# Fitting a minibinder to a glutaredoxin surface

How can a small protein cover greasy side chains without stranding the charged groups beside them? Our target, a glutaredoxin family protein from Gammaproteobacteria, poses this problem at a site where leucine, tyrosine and phenylalanine lie among arginines, aspartates and exposed backbone.

The target sequence: MAAAALQLFSRRGCHLCEDFERALQAWLEVHAPGLALEVIDIDGDEDLRKRYNADVPLLMLGDRLVLQYFFESDRMAQVVRQHV

The starting minibinder, 71 residues long: PLNFENNTPASMDALFYYFNDALFRLKRRGASEEDIERIIELYRAIDRAYREGRDIRDLVRELISLIERAL

Predicted complex (target, then binder):
Amino acid sequence: MAAAALQLFSRRGCHLCEDFERALQAWLEVHAPGLALEVIDIDGDEDLRKRYNADVPLLMLGDRLVLQYFFESDRMAQVVRQHV
Amino acid sequence: PLNFENNTPASMDALFYYFNDALFRLKRRGASEEDIERIIELYRAIDRAYREGRDIRDLVRELISLIERAL
């Protein structure tokens, strides 16, 4: 069984990014512990930096935008339910 | 406060962290969704102007003023 992966595009030293990741991990631990999360530091890749510079924190599931800037549990639950 | 007078990569990095920290603090203080959305829209306008090689100084001053009033 292949587990889907969430991707959180982030930057180090970004308070909003750190707060988002903390809330997201806490939510996943309770509501979707089997759903993988990959945290991607955009400063580690020039193409990512150029593409996502103004957009982080940005949470994606595949090609779908899940959340941006602020964690919100209602949207998170909605997206996770659609993804089995 | 930070000096964002020039369209340079270092200047835009400083603007990112300023904007990011401001949103974090505003959200924790319960700033209205309207204020937060306006600040985000203004930041995105600055990013667009920067990418297009336009002068961002007036927009950056406006962003700073808006954030300071909302905090």

Every structure and outcome here comes from computational prediction, with no binding measured. The binder meets the site with its first two helices. A script chooses the substitutions, always in the binder, and each variant is built on and compared with the baseline, the best design so far.

## R44H

True or false: with R44H, predicted binding falls below the baseline's. True, by a wide margin.

On the binder's second helix, R44 forms a salt bridge with target D55 and a hydrogen bond with target Q68. Histidine is shorter and mostly neutral, so it probably cannot replace that charge pairing. No reliable complex emerges, and R44 stays.

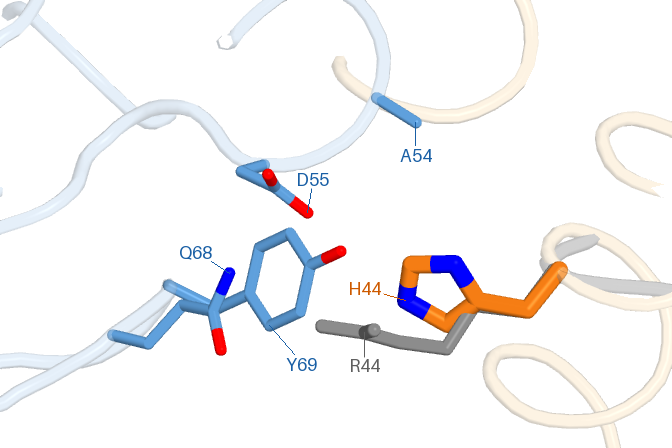
R44H laid onto the baseline pose near target D55 and Q68, with the old side chain gray, the new one orange and target residues blue. The close-ups each come from a single predicted structure, whose polar contacts are dashed; some don't hold up in repeat predictions, and the text doesn't count them.

## Y17I/F24Q/R44Y

Is Y17I/F24Q/R44Y predicted to bind more strongly or more weakly than the baseline? Far more weakly.

On the first helix, binder Y17 lies against target R11, G13 and C14 and hydrogen-bonds to the target's R12 backbone, while binder F24 covers target H15, L16 and D19. Both rings go, along with the charge at 44, and the binder has no dependable placement. We cannot assign the loss to any one substitution.

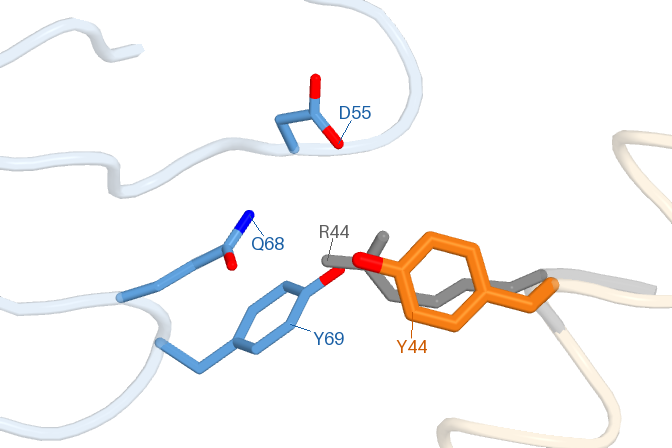
R44Y laid onto the baseline pose beside target D55, Q68 and Y69.

## R44I

What does R44I do to complex formation? It is predicted to disfavor it strongly.

Isoleucine offers target D55 and Q68 neither charge nor hydrogen bonds, and the docking becomes uncertain. Together with the histidine result, this suggests that the site needs arginine's long, positive side chain.

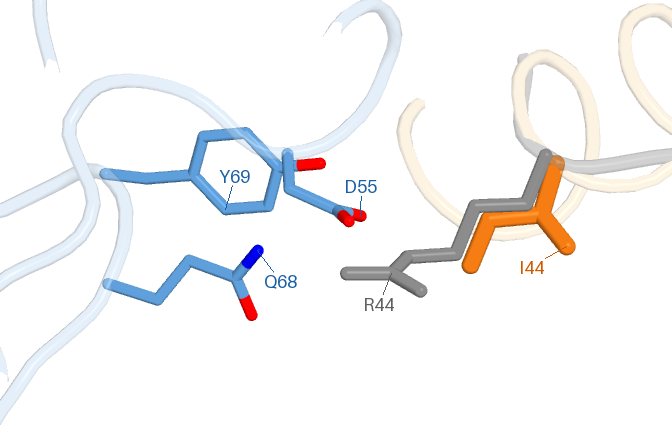
R44I laid onto the baseline pose, with target D55, Q68 and Y69.

## D13K

Would swapping the baseline for D13K improve predicted binding? No, it is a large setback.

Binder D13, on the first helix, makes a salt bridge with target R11. Lysine puts a positive charge opposite that arginine, and repulsion is a likely reason that no convincing complex forms in the model.

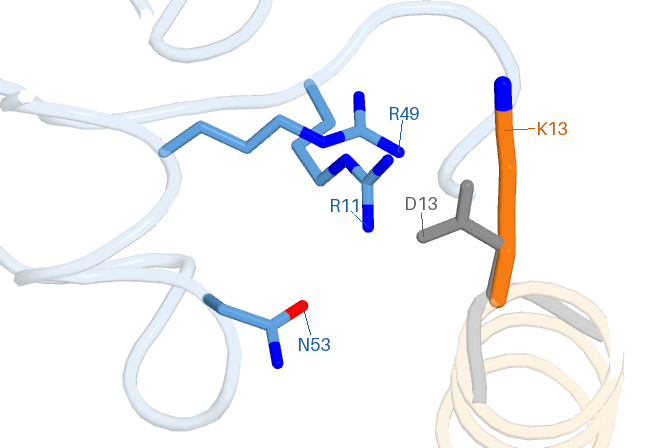
D13K laid onto the baseline pose near target R11, R49 and N53.

## F16L/I40M/R51W

Would you keep F16L/I40M/R51W or drop it? Drop it; predicted binding suffers badly.

In the baseline, binder F16 rests against target R11, C14 and V56, binder I40 touches target Y69, and binder R51 hydrogen-bonds to the backbone of target K50. The variant cannot be placed with confidence, and any of these separate disturbances could be responsible. The starting design remains the baseline.

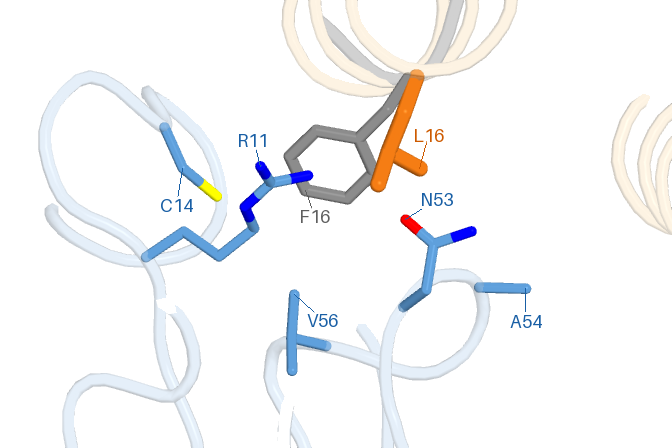
F16L laid onto the baseline pose among target R11, C14, N53 and V56.

## Y43R

Could you tell me whether Y43R is predicted to improve on the baseline? Yes, it is an improvement.

Binder Y43, on the second helix, leans on target A54. Arginine preserves that contact and adds a hydrogen bond to target N53. The new bond may explain the gain, although binder N20 loses its hydrogen bonds to the backbone of target H15 and L16, and binder D21 loses its bond to target H15. Y43R enters the baseline.

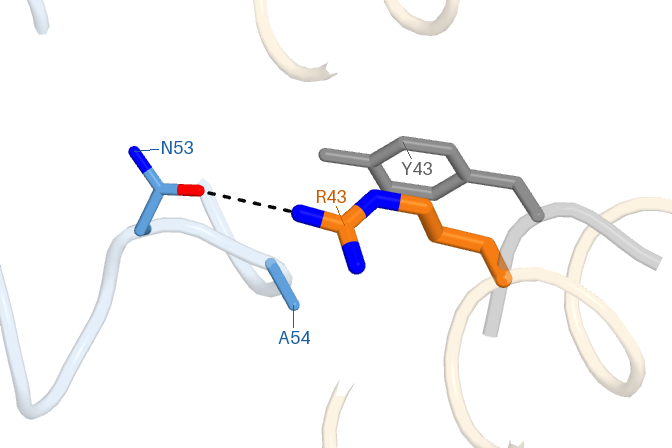
Y43R beside target N53 and A54.

## F24W

True or false: with F24W, predicted binding falls below the baseline's. False; it is now expected to bind better.

Like phenylalanine, tryptophan covers target H15 and L16. Its ring NH also donates a hydrogen bond to target D19, which phenylalanine could only touch. A broad ring with a polar edge seems to suit this mixed patch, and W24 is carried forward alongside R43.

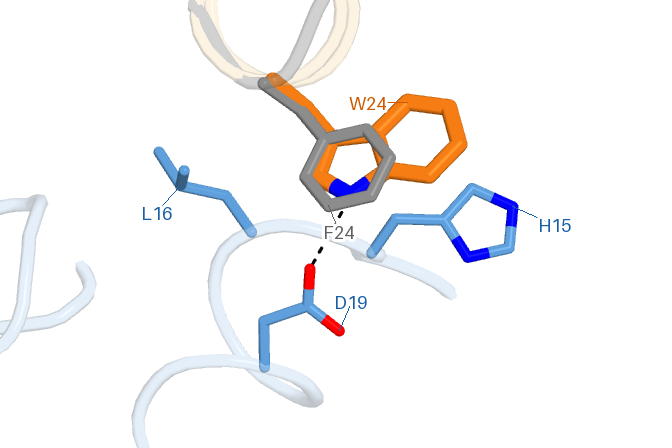
F24W against target H15, L16 and D19.

## F19W

Is F19W a stronger or weaker binder than the baseline in the model? Weaker.

Either ring at this first-helix position contacts target Y69, but the surroundings shift. Binder L23 loses target Y69, and binder R51 loses its bond to the target's K50 backbone. Binder N20 trades target C14 for L16, while binder D21 regains target H15. The extra bulk may nudge the helices out of place, so F19 stays.

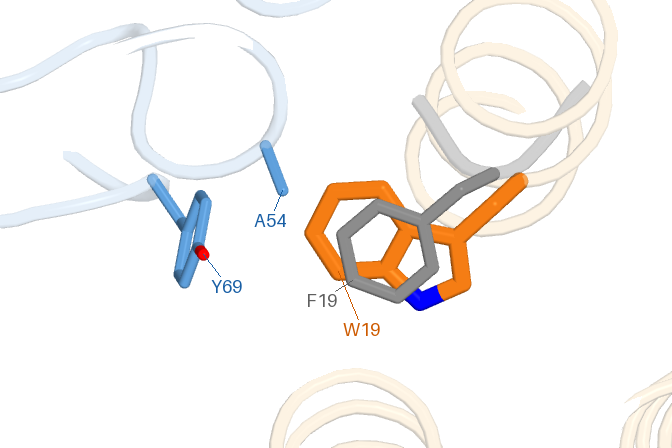
F19W near target A54 and Y69.

## W24H

How should W24H affect complex formation? The prediction is that it disfavors it.

Histidine still touches target H15 and L16 and still hydrogen-bonds to target D19, so the contacts alone do not explain the decline. Perhaps the smaller, more polar ring buries less surface. We retain W24.

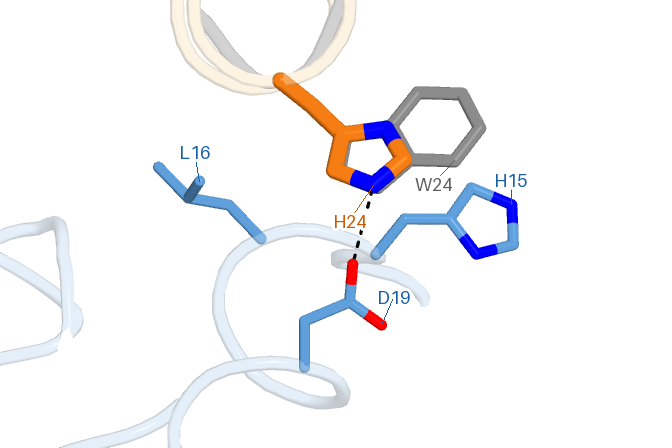
W24H with target H15, L16 and D19.

## L23P

Would moving to L23P improve predicted binding? No, it is a severe setback.

Binder L23 sits in a hydrophobic cluster with target L16, Y69 and F70. Proline lacks leucine's reach and the backbone NH that a helix needs, so it probably damages both the packing and the first helix. The model finds no trustworthy binding arrangement.

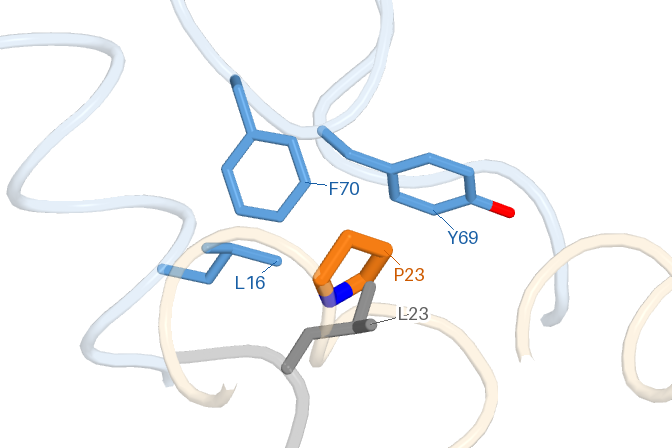
L23P laid onto the baseline pose among target L16, Y69 and F70.

## D13E/F16N/R43Y

Do we keep D13E/F16N/R43Y or drop it? Keep it; predicted binding improves.

Binder D13 now pairs with target R11 and R49. Glutamate keeps only the R11 bridge and comes close to the like charge of target D43. At binder position 16, a ring touching target R11, C14, N53 and V56 gives way to an amide that hydrogen-bonds to target R11 and to the backbone of target N53, against which it also rests.

Restoring binder Y43 gives up that position's bond to target N53 while preserving contact with target A54, and binder N20 gains contact with target L16. The new polar network is a plausible benefit, but no substitution can take sole credit. All three join W24 in the baseline.

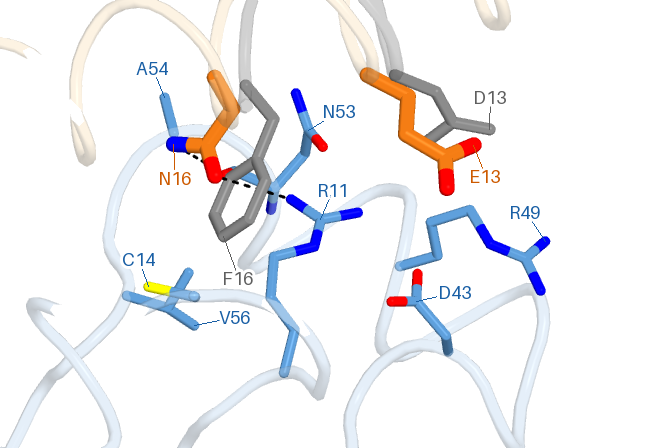
F16N and D13E near target R11, D43, R49 and N53.

## N16D

Would you say N16D is predicted to improve on the baseline? No, it is a long step backward.

Aspartate hydrogen-bonds to target N53, but asparagine's bonds to that residue's backbone and to target R11 disappear. Binder E13 also loses its salt bridge, the binder's M12 backbone lets go of target N53, and binder Y17 leaves target G13. This network may need the amide's ability to donate as well as accept, and a second acid near E13 may unsettle it further.

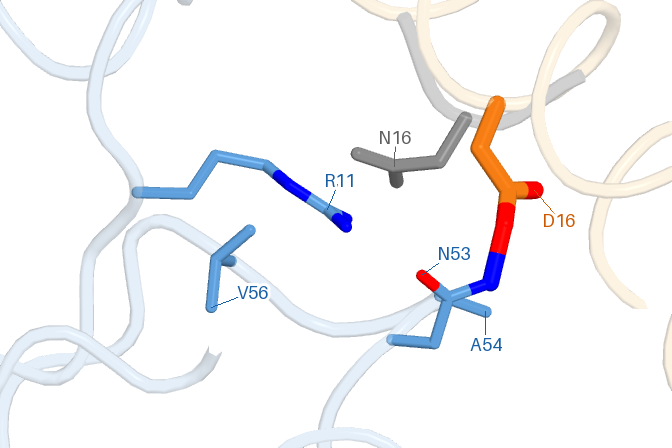
N16D beside target R11, N53, A54 and V56.

## M12Y/N20W/Y43F

True or false: with M12Y/N20W/Y43F, predicted binding falls below the baseline's. True, and far below.

The backbone of binder M12 hydrogen-bonds to target N53, whereas Y12 only grazes it. Binder W20 keeps asparagine's contacts with target C14 and L16 and reaches target R11 and V56, but forfeits the bond to the V56 backbone. Binder F43 still meets target A54.

Binder W24 gains some contact with target D19, while binder N16 swaps its earlier network for a different bond to target N53. Added bulk may displace the polar contacts, though the substitutions cannot be separated.

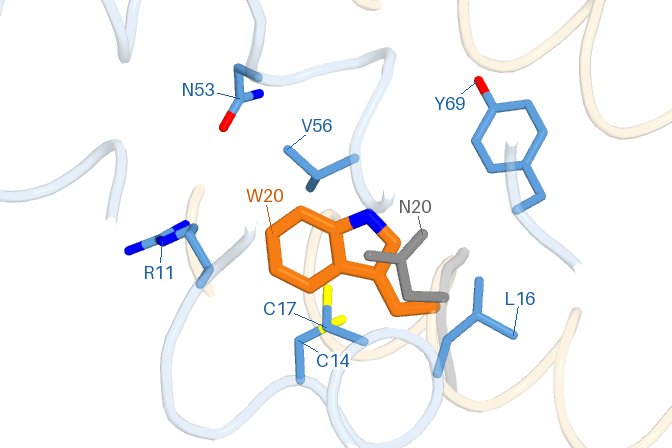
N20W among target R11, C14, L16 and V56.

## D47A

Should we expect D47A to bind more strongly or more weakly than the baseline? Much more weakly.

Binder D47, on the second helix, simply rests against target A54, yet with alanine the complex is no longer reliably predicted. That modest contact does not explain so large an effect. D47 stays.

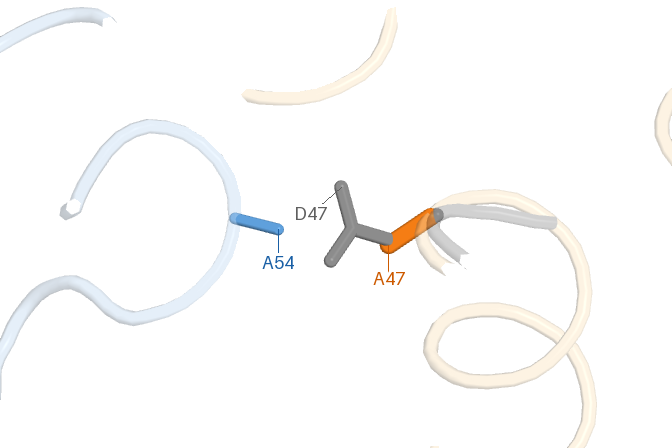
D47A laid onto the baseline pose next to target A54.

## N16F/W24L/Y43F

What do you predict for complex formation with N16F/W24L/Y43F? The model strongly disfavors it.

Binder F16 returns to target R11, C14 and V56 without asparagine's hydrogen bonds. Binder L24 touches target H15, L16 and D19 but cannot hydrogen-bond to the aspartate, and binder F43 stays against target A54.

Elsewhere, binder M12 loses its bond to target N53, and binder E13 and Y17 both lose target R11. New contacts do not compensate: binder Y17 with target C14, binder N20 with the target's L16 backbone, and a salt bridge from binder R28 to target D19. Since F16 served in earlier baselines, we cannot blame it alone.

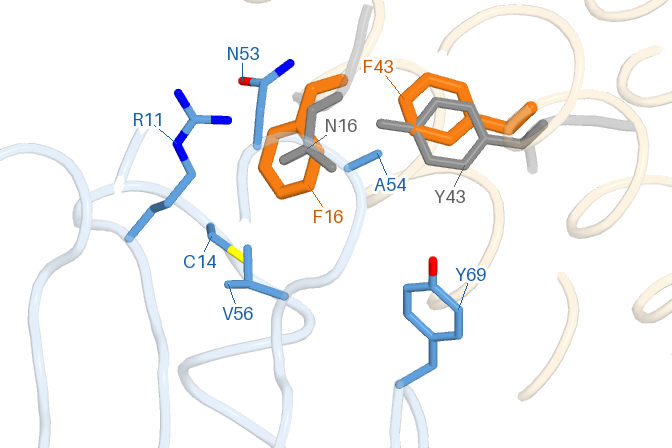
N16F and Y43F with target R11, C14, N53, A54 and V56.

## E13K

Would replacing the baseline with E13K improve predicted binding? No, it sets us far back.

Lysine might seem to relieve the repulsion between binder E13 and target D43, but it sacrifices the salt bridge with target R11. As with D13K, no credible docking results, which suggests that the arginine dictates the charge needed here.

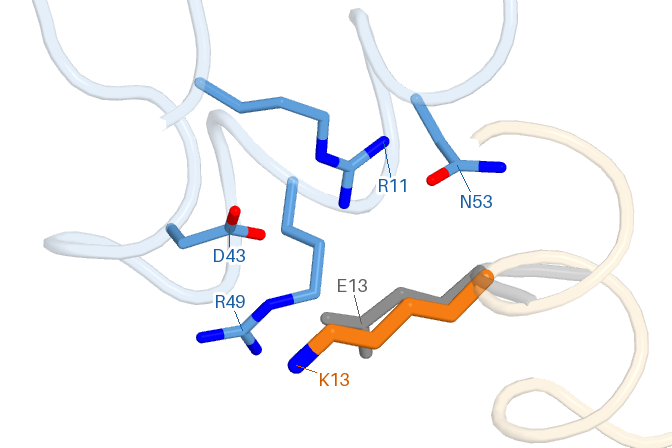
E13K laid onto the baseline pose near target R11, D43 and R49.

## N16L/W24Y/I40F

Would you keep or drop N16L/W24Y/I40F? Drop it; predicted binding deteriorates sharply.

Leucine cannot make binder N16's hydrogen bonds to target R11 and N53. Tyrosine changes the ring facing target H15, L16 and D19, and phenylalanine adds bulk where binder I40 meets target Y69. The binder's position becomes uncertain, leaving the individual effects unresolved.

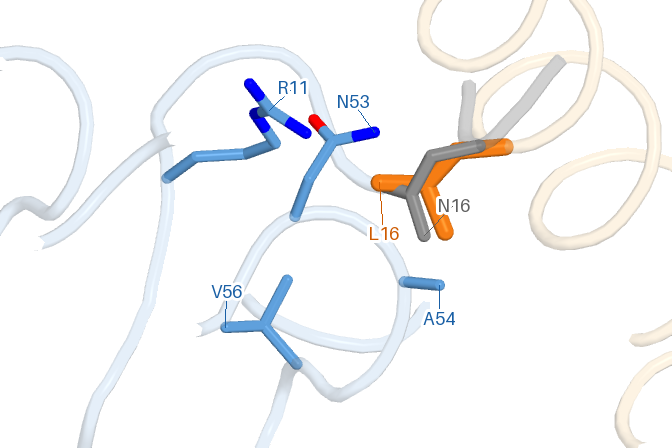
N16L laid onto the baseline pose beside target R11, N53 and V56.

## What this target wants

The best design overall has this sequence: PLNFENNTPASMEALNYYFNDALWRLKRRGASEEDIERIIELYRAIDRAYREGRDIRDLVRELISLIERAL

It differs from the start by D13E/F16N/F24W, with position 43 back at tyrosine. Its interface is modelled with confidence, and its predicted binding is far better than the starting design's.

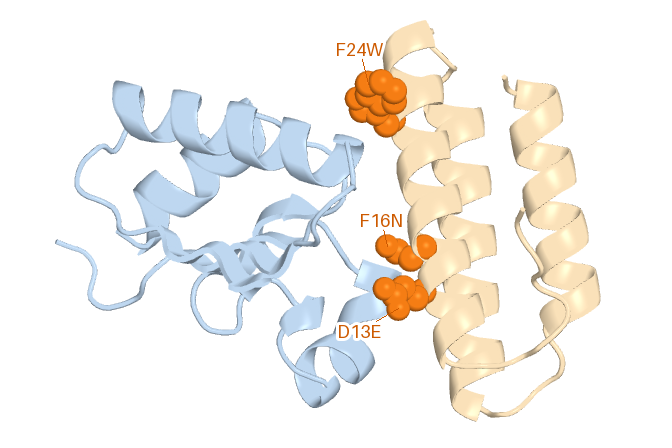
The final complex, with the target pale blue, the binder pale orange and the side chains that differ from the start as orange spheres.

The predictions favor charged anchors on both helices: an acid at binder position 13 for target R11, and arginine at binder position 44 for target D55. With E13 in place, they favor a neutral amide at binder position 16, linking target R11 and N53. Binder Y17 and N20 also bond to the target's backbone, though neither is tested alone.

Around target L16, Y69 and F70, they favor the hydrophobic fit of binder F19 and L23, accompanied by I40. At binder position 24 they prefer tryptophan, which covers target H15 and L16 while hydrogen-bonding to target D19. Opposite target A54, binder position 43 accepts tyrosine or arginine, and binder D47 is worth keeping despite its unexplained role.

On the binder, the predictions argue against lysine at 13, aspartate at 16, tryptophan at 19, proline at 23, histidine at 24, alanine at 47 and any loss of charge at 44.